Designing a small binder for a DbpA/CsdA RNA-binding domain

The target is a DEAD box helicase DbpA/CsdA RNA-binding domain-containing protein from a Planctomycetota bacterium; the sequence shown may be one domain of it. The binder is a 64-residue miniprotein. Structures and binding outcomes alike are computed here, not measured in a lab.

Target sequence: MSVSDSPPPGFTRIAILLERPATPGELAKACNCDADALGLISIEHNQAIVDVLSDQSLEARKGLELFGATQFHSRSTTPVHWTWLRLAVGRNHGLTLSHLRKLMDRSGASKLGRIHVNNSHSLIGVREDEFTNICQHFSDQRVNGVALRPGPAQPGEAKDSPEYRPGRP

Starting binder sequence: SLTAEDLLLKGAEFKVRFVDGKIKVTMIFDGIEMENIVPYDKKKKENLSEAIEKAIEEIISMLN

Predicted starting complex, target first:
């Protein structure tokens, strides 16, 4: 059980008391999630720990119960911080929501927050700890000949939260 | 030949982490810590479970 003191920000740690042998690959498969939703997988004798993104932890726990009794061991005490990424392209440049989602799929973002495609710019909620890398990814890119010019949103430019909130209006 | 399950039954401990397009696997067995780091592209259709198991098999092959 001696692993890192807590899961990464935004992750929940699931503990499993193994009633049968389980390999790390089998535990990962049982979580039924993408690699970017997984943190540490640790197996010590008859105990295992799997860190998963908190919004996927209930489904992951359900799959992991195949191997034994589970419980939520801990949640990260560090909240996930979201920030607005601004791109200097919008509907006037031919950008659609579908196109933007495809661009963001290549950006290294593990998860997207709220998205606004405005006339002349776009705002994308991203994790704060990923912001700099995503900006570097877009720094030399263009859409329809227009430079994306990634950066932070201007103060007051968005009136809502960048946070990802599944199932909320 | 030895499998990950055989080693687990013999008291091996495993840790797996996902860092910057790579899978880092650590095994502790008989007081020896061994590590393997293999590439994994999270944006590809690569089967994650199979990639983890392959990385572990490479560690096991090092026990000779």
């Amino acid at each position: 059980m001696s692993v890192s003191d807590s899961p990464p920000p935004g992750f929940t740690r699931i503990a499993i008391l193994l009633e049968r042998p389980a390999t790390p690959g089998e535990l990962a498969k049982a979580c039924n999630c993408d690699a970017d939703a997984l943190g540490l997988i640790s197996i010590e004798h008859n105990q295992a720990i799997v860190d998963v993104l908190s919004d996927q932890s209930l489904e992951a726990r359900k799959g992991l119960e195949l191997f034994g009794a589970t419980q939520f061991h801990s949640r990260s005490t560090t909240p996930v911080h979201w920030t607005w990424l601004r791109l200097a392209v919008g509907r006037n440049h031919g950008l659609t929501l579908s196109h933007l989602r495809k661009l963001m799929d290549r950006s290294g973002a593990s998860k997207l927050g709220r998205i606004h495609v405005n006339n002349s710019h776009s705002l994308i909620g991203v994790r704060e700890d990923e912001f700099t890398n995503i900006c570097q990814h877009f720094s030399d890119q263009r859409v329809n000949g227009v430079a994306l010019r990634p950066g932070p949103a201007q103060p007051g430019e968005a009136k809502d939260s960048p946070e990802y909130r599944p199932g909320r209006p | 030949s030895l499998t990950a399950e055989d080693l687990l039954l013999k008291g091996a401990e495993f840790k797996v982490r996902f860092v910057d397009g790579k899978i880092k696997v650590t095994m502790i067995f008989d007081g020896i810590e061994m590590e393997n780091i293999v590439p994994y592209d999270k944006k590809k259709k690569e089967n994650l479970s199979e990639a983890i198991e392959k990385a572990i098999e490479e560690i096991i092959s090092m026990l000779n």

How does the starting design sit? In the model, the binder's first strand lies beside a target strand, with backbone hydrogen bonds from Phe14 to the target's Ile43 and from Val16 to its Ile41. The Phe14 and Val16 side chains also meet the target's Pro24. On one flank, the binder's first helix brings Glu5 to Pro21 and Leu8 to Thr23 and Ile43. On the other, its second helix sets Leu48 against Ala35, and Ser49, Ile52, Glu53 and Ile56 around Pro24 and Gly25. One oddity is that the binder's Glu13 sits near the target's Glu44, two like charges. Each variant below changes the working design, meaning the best one so far.

1. Take A4G/E5N/F14H. In the binder, Ala4 lightly brushes the target's Thr23, Glu5 rests on Pro21, and Phe14 covers Pro24 while its backbone bonds to Ile43. Is there any binding benefit from A4G/E5N/F14H? Prediction: None; it's a liability, and the working design stays. Gly4 loses its target contact and Asn5 keeps only a faint one with Pro21. His14 retains both of Phe14's contacts, but histidine is more polar than phenylalanine, which may suit Pro24 less well.

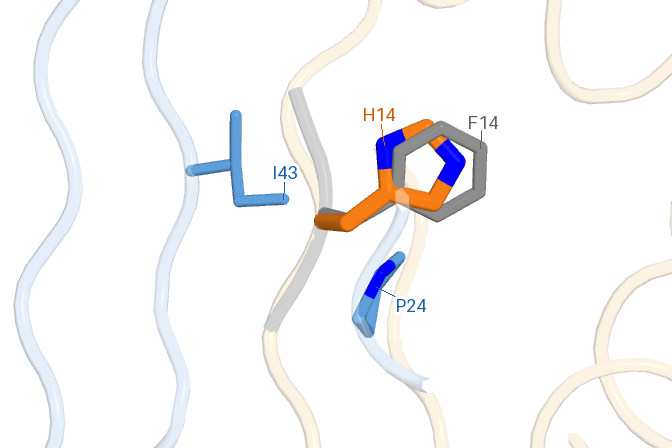
Close-up of F14H near the target's Pro24 and Ile43, with the old side chain gray, the new one orange and the target's residues blue. The close-ups each come from a single predicted structure, whose polar contacts are dashed; a bond that most other predictions lack is treated as absent in the text.

2. Now K15H/V16I/I52L. The binder's Lys15 lies along the target's Leu40 and Ser42, Val16 meets Pro24 and pairs with Ile41 through its backbone, and Ile52 sits on Pro24 and Gly25. Which direction does binding move with K15H/V16I/I52L? Prediction: Downward, so nothing is carried forward. His15 turns to Val3 and hydrogen-bonds to Ser42, while Ile16 and Leu52 keep the old contacts. The whole pose shifts, though, and Phe14 leaves Pro24. The contacts do not show which mutation is responsible.

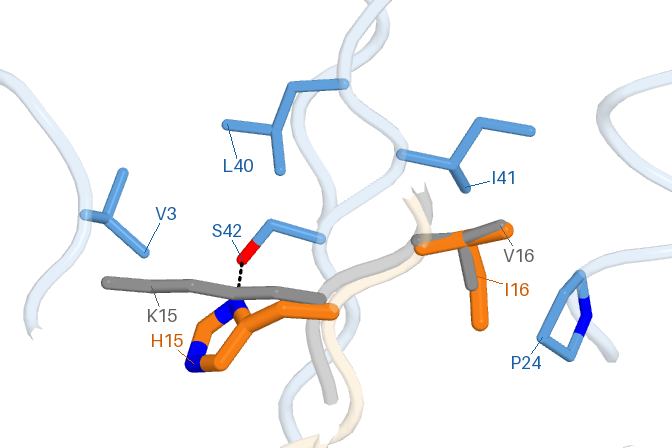
Close-up of K15H and V16I, with the target's Val3, Pro24, Leu40, Ile41 and Ser42.

3. Consider G11A/F14W/I52K. The binder's Gly11 has slight contact with the target's His45, Phe14 covers Pro24 and pairs with Ile43, and Ile52 rests on Pro24 and Gly25. In what direction, if any, would G11A/F14W/I52K move binding to the target? Prediction: Downward, and by a large margin; the working design is unchanged. The model no longer settles on a trustworthy arrangement, so there are no new contacts to read. One likely contributor is I52K, which puts a charge where a nonpolar side chain had met proline.

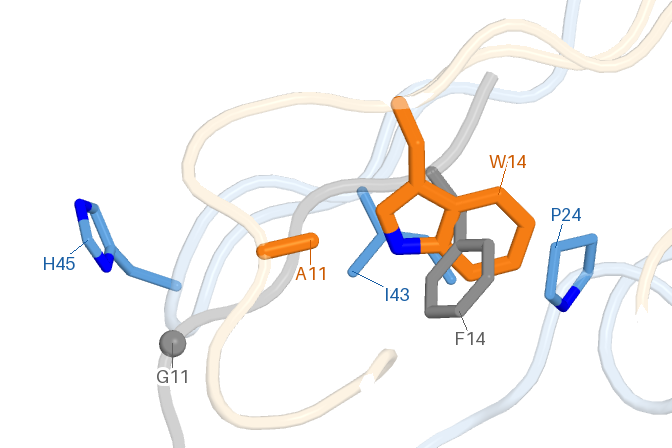
Close-up of F14W and G11A, with the target's Pro24, Ile43 and His45.

4. Next, A4R/F18Y/Y40L. The binder's Ala4 grazes the target's Thr23, Phe18 lies against Leu38 and Ile41, and Tyr40 covers Ala35. I'm deciding whether to order the A4R/F18Y/Y40L variant of this binder. Does it bind the target better or worse than the working design? Prediction: Much worse; the working design stands. Arg4 gains a fuller contact with Thr23, but Tyr18 moves to Ala35 and Asp36, and Leu40 has little hold on Ala35. Perhaps tyrosine's polar hydroxyl fits poorly where Phe18 had met nonpolar residues.

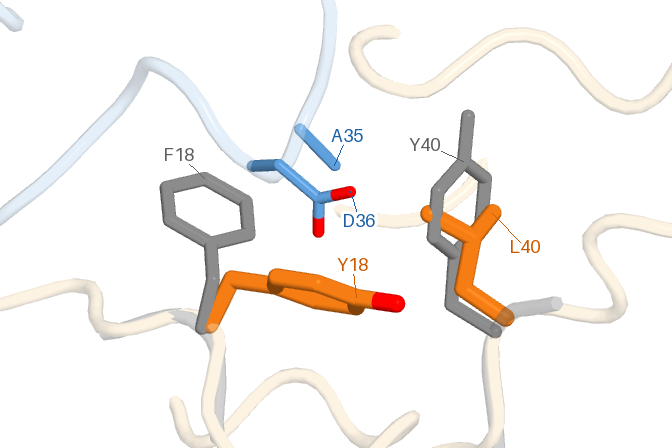
Close-up of F18Y and Y40L, with the target's Ala35 and Asp36.

5. What about E5Y/K15R/F18I? The binder's Glu5 touches the target's Pro21, Lys15 lies on Leu40 and Ser42, and Phe18 on Leu38 and Ile41. Is binding impaired by E5Y/K15R/F18I? Prediction: Not at all; it's enhanced, and all three mutations enter the working design. Tyr5 now reaches Pro21, Ala22, Thr23 and Glu26, with a hydrogen bond to Glu26. Arg15 moves to Ser2 and Val3, and Ile18 keeps only Leu38. Tyrosine's broad, partly polar side chain may account for some of the gain, though the three mutations are not separated.

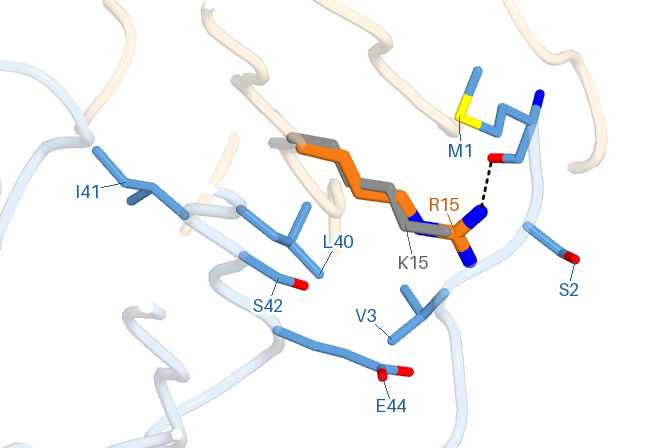
Close-up of K15R among the target's Met1, Ser2, Val3, Leu40, Ile41, Ser42 and Glu44.

6. On that new base comes R17L/I37E/I52L. The binder's Arg17 lies on the target's Leu40, Ile37 has no steady contact, and Ile52 meets Pro24 and Gly25. Is there any binding benefit from R17L/I37E/I52L? Prediction: Yes, a predicted benefit, and the three mutations are carried forward. Leu17 now touches Met1 and Gly39, Glu37 still touches nothing, and Leu52 keeps Gly25. Elsewhere, Leu8 regains Thr23 while Phe14 gives up Pro24. With gains and losses mixed, the contacts do not single out a cause.

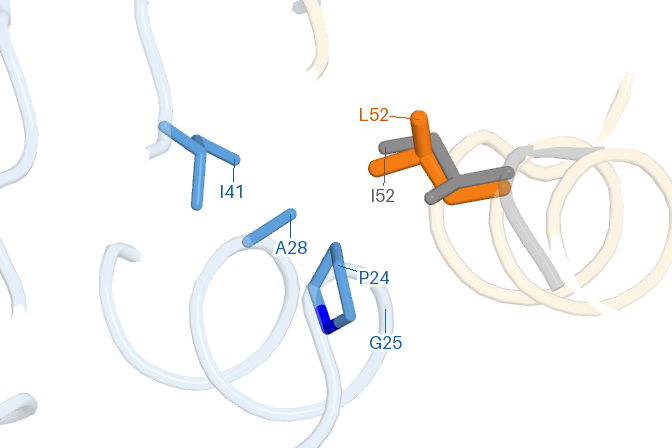
Close-up of I52L, with the target's Pro24, Gly25, Ala28 and Ile41.

7. Try L8Q/R15Y/L17A. The binder's Leu8 covers the target's Thr23, Arg15 hydrogen-bonds to the backbone of Met1 and touches Val3 and Ser42, and Leu17 meets Met1 and Gly39. Which direction does binding move with L8Q/R15Y/L17A? Prediction: Downward; the working design stays. Gln8 bonds to the backbone of Ala22, and Tyr15 bonds to Glu44, but Ala17 hardly reaches Gly39. The hydrogen bonds to Met1 from Arg15, Thr26 and Glu35 all vanish, and losing so many polar ties at once may outweigh the new ones.

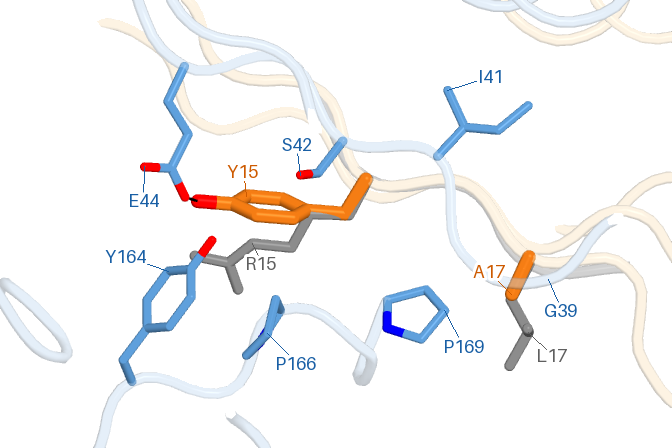
Close-up of R15Y and L17A, with the target's Gly39, Ile41, Ser42 and Glu44.

8. Here is K24W/L52N/E53N. The binder's Lys24 skims the target's Met1, Leu52 rests on Gly25, and Glu53 hydrogen-bonds to Thr23 and touches Gly25. In what direction, if any, would K24W/L52N/E53N move binding to the target? Prediction: Downward, steeply, so the working design is kept. Trp24 gains a firmer contact with Met1 and Asn52 still meets Gly25, but Asn53 loses its hydrogen bond. A likely factor is the polar asparagine replacing nonpolar Leu52, although the mutations came together.

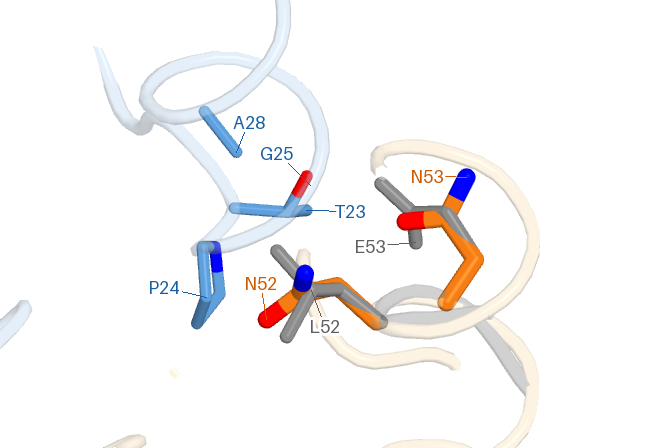
Close-up of L52N and E53N, with the target's Thr23, Pro24, Gly25 and Ala28.

9. Then L17S/Y40L/K42W. The binder's Leu17 touches the target's Met1 and Gly39, Tyr40 covers Ala35, and Lys42 forms a salt bridge with Asp36. I'm deciding whether to order the L17S/Y40L/K42W variant of this binder. Does it bind the target better or worse than the working design? Prediction: Neither, it's about the same, and the working design is not replaced. Ser17 and Leu40 have only weak contacts, and Trp42 has none. Lys43 gains Ala35, including a backbone hydrogen bond, which may offset the losses.

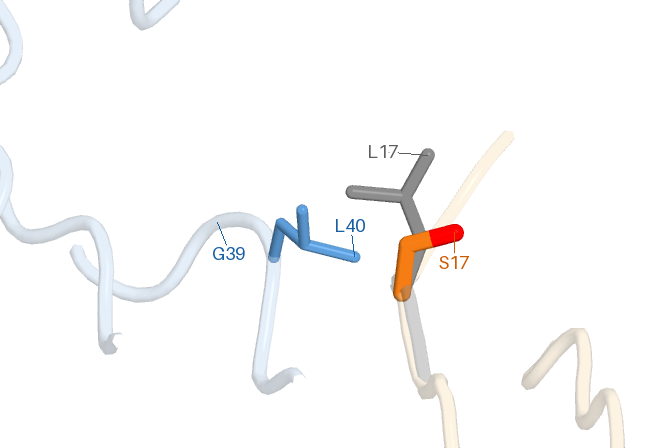
Close-up of L17S, with the target's Gly39 and Leu40.

10. Look at Y5L/L8Y/E33A. The binder's Tyr5 spans the target's Pro21, Thr23 and Glu26, with a hydrogen bond to Glu26; Leu8 covers Thr23, and Glu33 skirts Met1. Is binding impaired by Y5L/L8Y/E33A? Prediction: Yes, severely impaired; the working design remains. Leu5 keeps Pro21 and Thr23 but not Glu26. Tyr8 reaches Leu18, Pro21, Ile43 and His45, so a longer contact list does not guarantee a better prediction. Leucine cannot replace tyrosine's hydrogen bond to Glu26, which may be part of the cost.

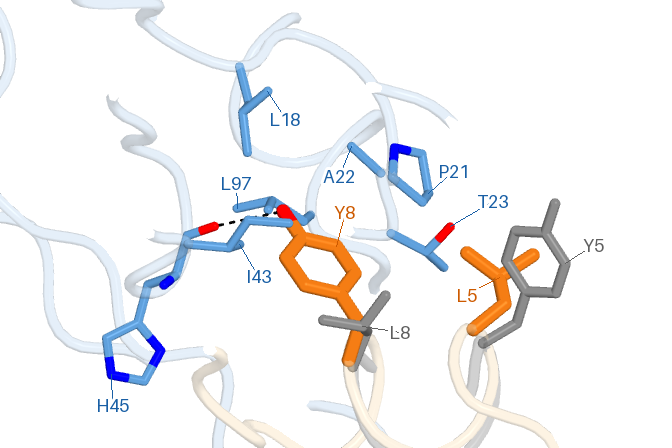
Close-up of L8Y and Y5L, with the target's Pro21, Thr23, Ile43 and His45.

11. Position 5 returns in Y5E/L17R/I18F. The binder's Tyr5 holds the target's Pro21, Thr23 and Glu26, Leu17 meets Met1 and Gly39, and Ile18 lightly touches Ala35. Is there any binding benefit from Y5E/L17R/I18F? Prediction: None; it's a serious liability, and the working design stays. Glu5 keeps only Pro21, Arg17 shifts to Leu40, and Phe18 gains Leu38. Arg15 and Thr26 lose their hydrogen bonds to Met1. A negative Glu5 is also a poor partner for the target's negative Glu26, a plausible part of the loss.

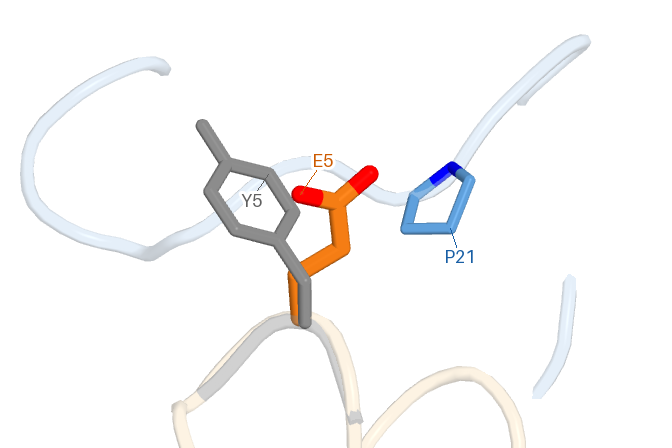
Close-up of Y5E beside the target's Pro21.

12. Turn to the strand with E13Q/F14A/V16I. The binder's Glu13 sits by the target's like-charged Glu44, Phe14 bonds to Ile43 through its backbone, and Val16 meets Pro24 and Ile41 and pairs with Ile41. Which direction does binding move with E13Q/F14A/V16I? Prediction: Downward, and far; the working design is unchanged. Gln13 removes the like charge yet still touches Glu44, Ala14 keeps its backbone bond, and Ile16 keeps every contact. A likely reason is that alanine gives up most of phenylalanine's nonpolar bulk.

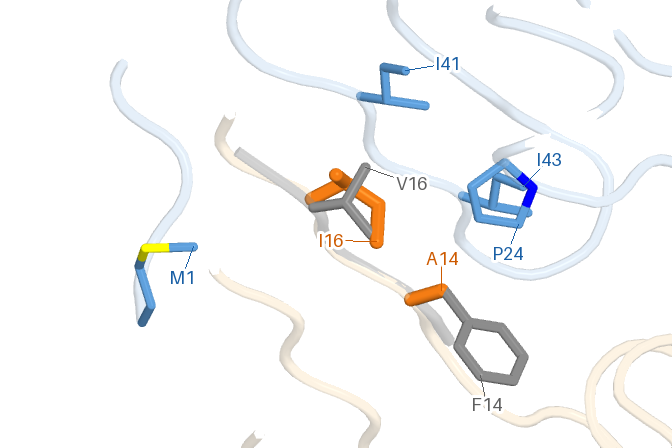
Close-up of V16I and F14A, with the target's Met1, Pro24, Ile41 and Ile43.

13. Now R15K/S49N/I56L. The binder's Arg15 bonds to the backbone of the target's Met1 and touches Val3 and Ser42, Ser49 bonds to the backbone of Gly25, and Ile56 covers Pro24. In what direction, if any, would R15K/S49N/I56L move binding to the target? Prediction: Downward, by a wide margin, so the working design holds. Lys15 forms a salt bridge with Glu44 but loses the Met1 hydrogen bond, Asn49 barely reaches Gly25, and Leu56 keeps Pro24. These contacts do not fully explain so large a drop.

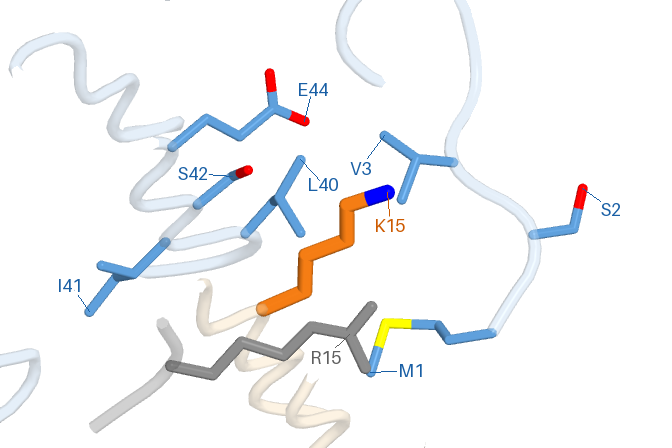
Close-up of R15K, with the target's Met1, Val3, Ser42 and Glu44.

14. Next is Y5N/I18L/K24F. The binder's Tyr5 meets the target's Pro21, Thr23 and Glu26, Ile18 lightly touches Ala35, and Lys24 skims Met1. I'm deciding whether to order the Y5N/I18L/K24F variant of this binder. Does it bind the target better or worse than the working design? Prediction: Far worse; the working design stays. Asn5 has only faint contact with Pro21 and Thr23, Leu18 is just as loosely placed by Leu38 and Gly39, and Phe24 touches nothing. Asparagine is smaller than tyrosine and lacks its ring, which probably contributes.

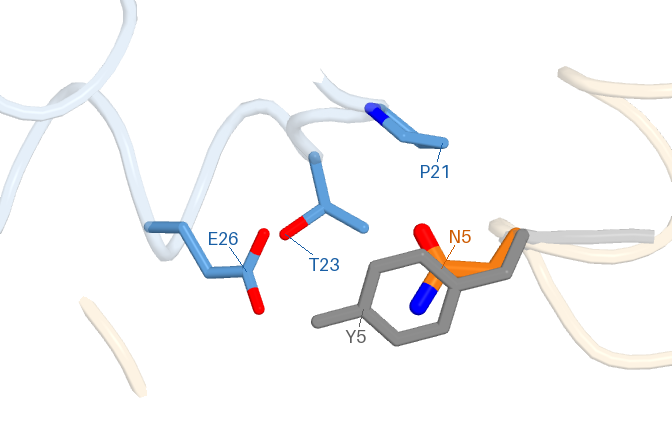
Close-up of Y5N, with the target's Pro21, Thr23 and Glu26.

15. Consider L7V/S49L/E53D. The binder's Leu7 has no steady target contact, Ser49 bonds to the backbone of the target's Gly25, and Glu53 bonds to Thr23 and touches Gly25. Is binding impaired by L7V/S49L/E53D? Prediction: Not at all; it's enhanced, and the three mutations join the working design. Val7 still touches nothing, and Asp53 keeps only a weak contact with Gly25. Leu49 drops Gly25 for Ala28 and Lys29, while Phe14 regains Pro24. Leucine's added nonpolar surface may help, though the variant does not isolate it.

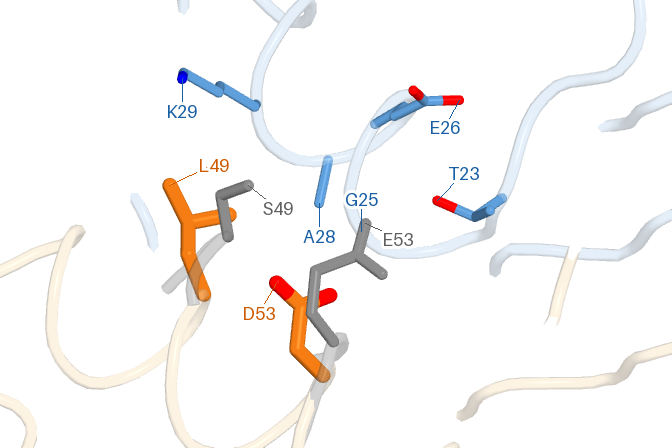
Close-up of S49L and E53D, with the target's Thr23, Gly25, Ala28 and Lys29.

16. Finally, F14L/L48G/L52M. The binder's Phe14 covers the target's Pro24 and pairs with Ile43, Leu48 rests on Ala35, and Leu52 meets Pro24 and Gly25. Is there any binding benefit from F14L/L48G/L52M? Prediction: None; it's a heavy liability, and the working design stays. Leu14 keeps both old contacts and Met52 reaches Pro24, Ala28 and Ile41, but Gly48 barely meets Ala35. The pose shifts, and Lys45 loses hydrogen bonds to the backbones of Ala28 and Cys31. Glycine has no side chain to cover Ala35, a likely part of the problem.

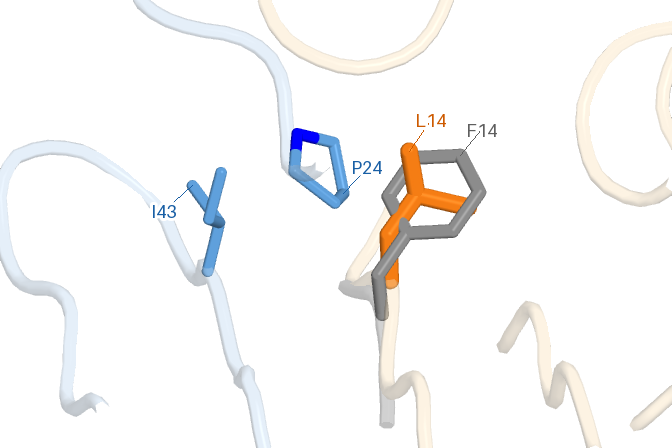
Close-up of F14L, with the target's Pro24 and Ile43.

The best design overall is therefore the one carrying E5Y, L7V, K15R, R17L, F18I, I37E, S49L, I52L and E53D. It is predicted to bind far better than the starting design, and its modelled interface is confident.

Final binder sequence: SLTAYDVLLKGAEFRVLIVDGKIKVTMIFDGIEMENEVPYDKKKKENLLEALDKAIEEIISMLN

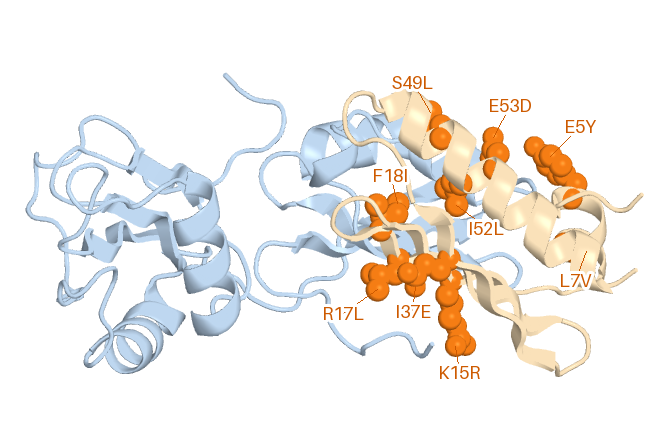
The whole final complex, with the target pale blue, the binder pale orange, and the side chains that differ from the start shown as orange spheres.

What does this target want from a binder? The predictions favor a strand laid beside the target's own, with Phe14, Val16 and Ile18 pairing through their backbones with Ile43, Ile41 and Gly39. Position 14 favors phenylalanine: histidine, tryptophan, alanine and leucine all appear in losing variants. Valine serves at 16, where isoleucine brings no demonstrated gain. At 5, tyrosine suits Pro21, Thr23 and Glu26 better than the glutamate, asparagine or leucine tried, always in company. At 15, arginine is favored, with its hydrogen bond to Met1's backbone; Thr26, Glu33 and Glu35 hold the same spot.

On the second helix, nonpolar side chains at 48, 49, 52 and 56 suit Ala35, Ala28 and Pro24, while Lys45 bonds to the backbones of Ala28, Cys31 and Cys33. Avoid charged or polar residues at 52 and glycine at 48. Positions 17 and 40 look more forgiving, since serine and leucine there, together with K42W, leave the prediction flat. Because mutations always came in threes, these are leanings to test one at a time, not settled rules.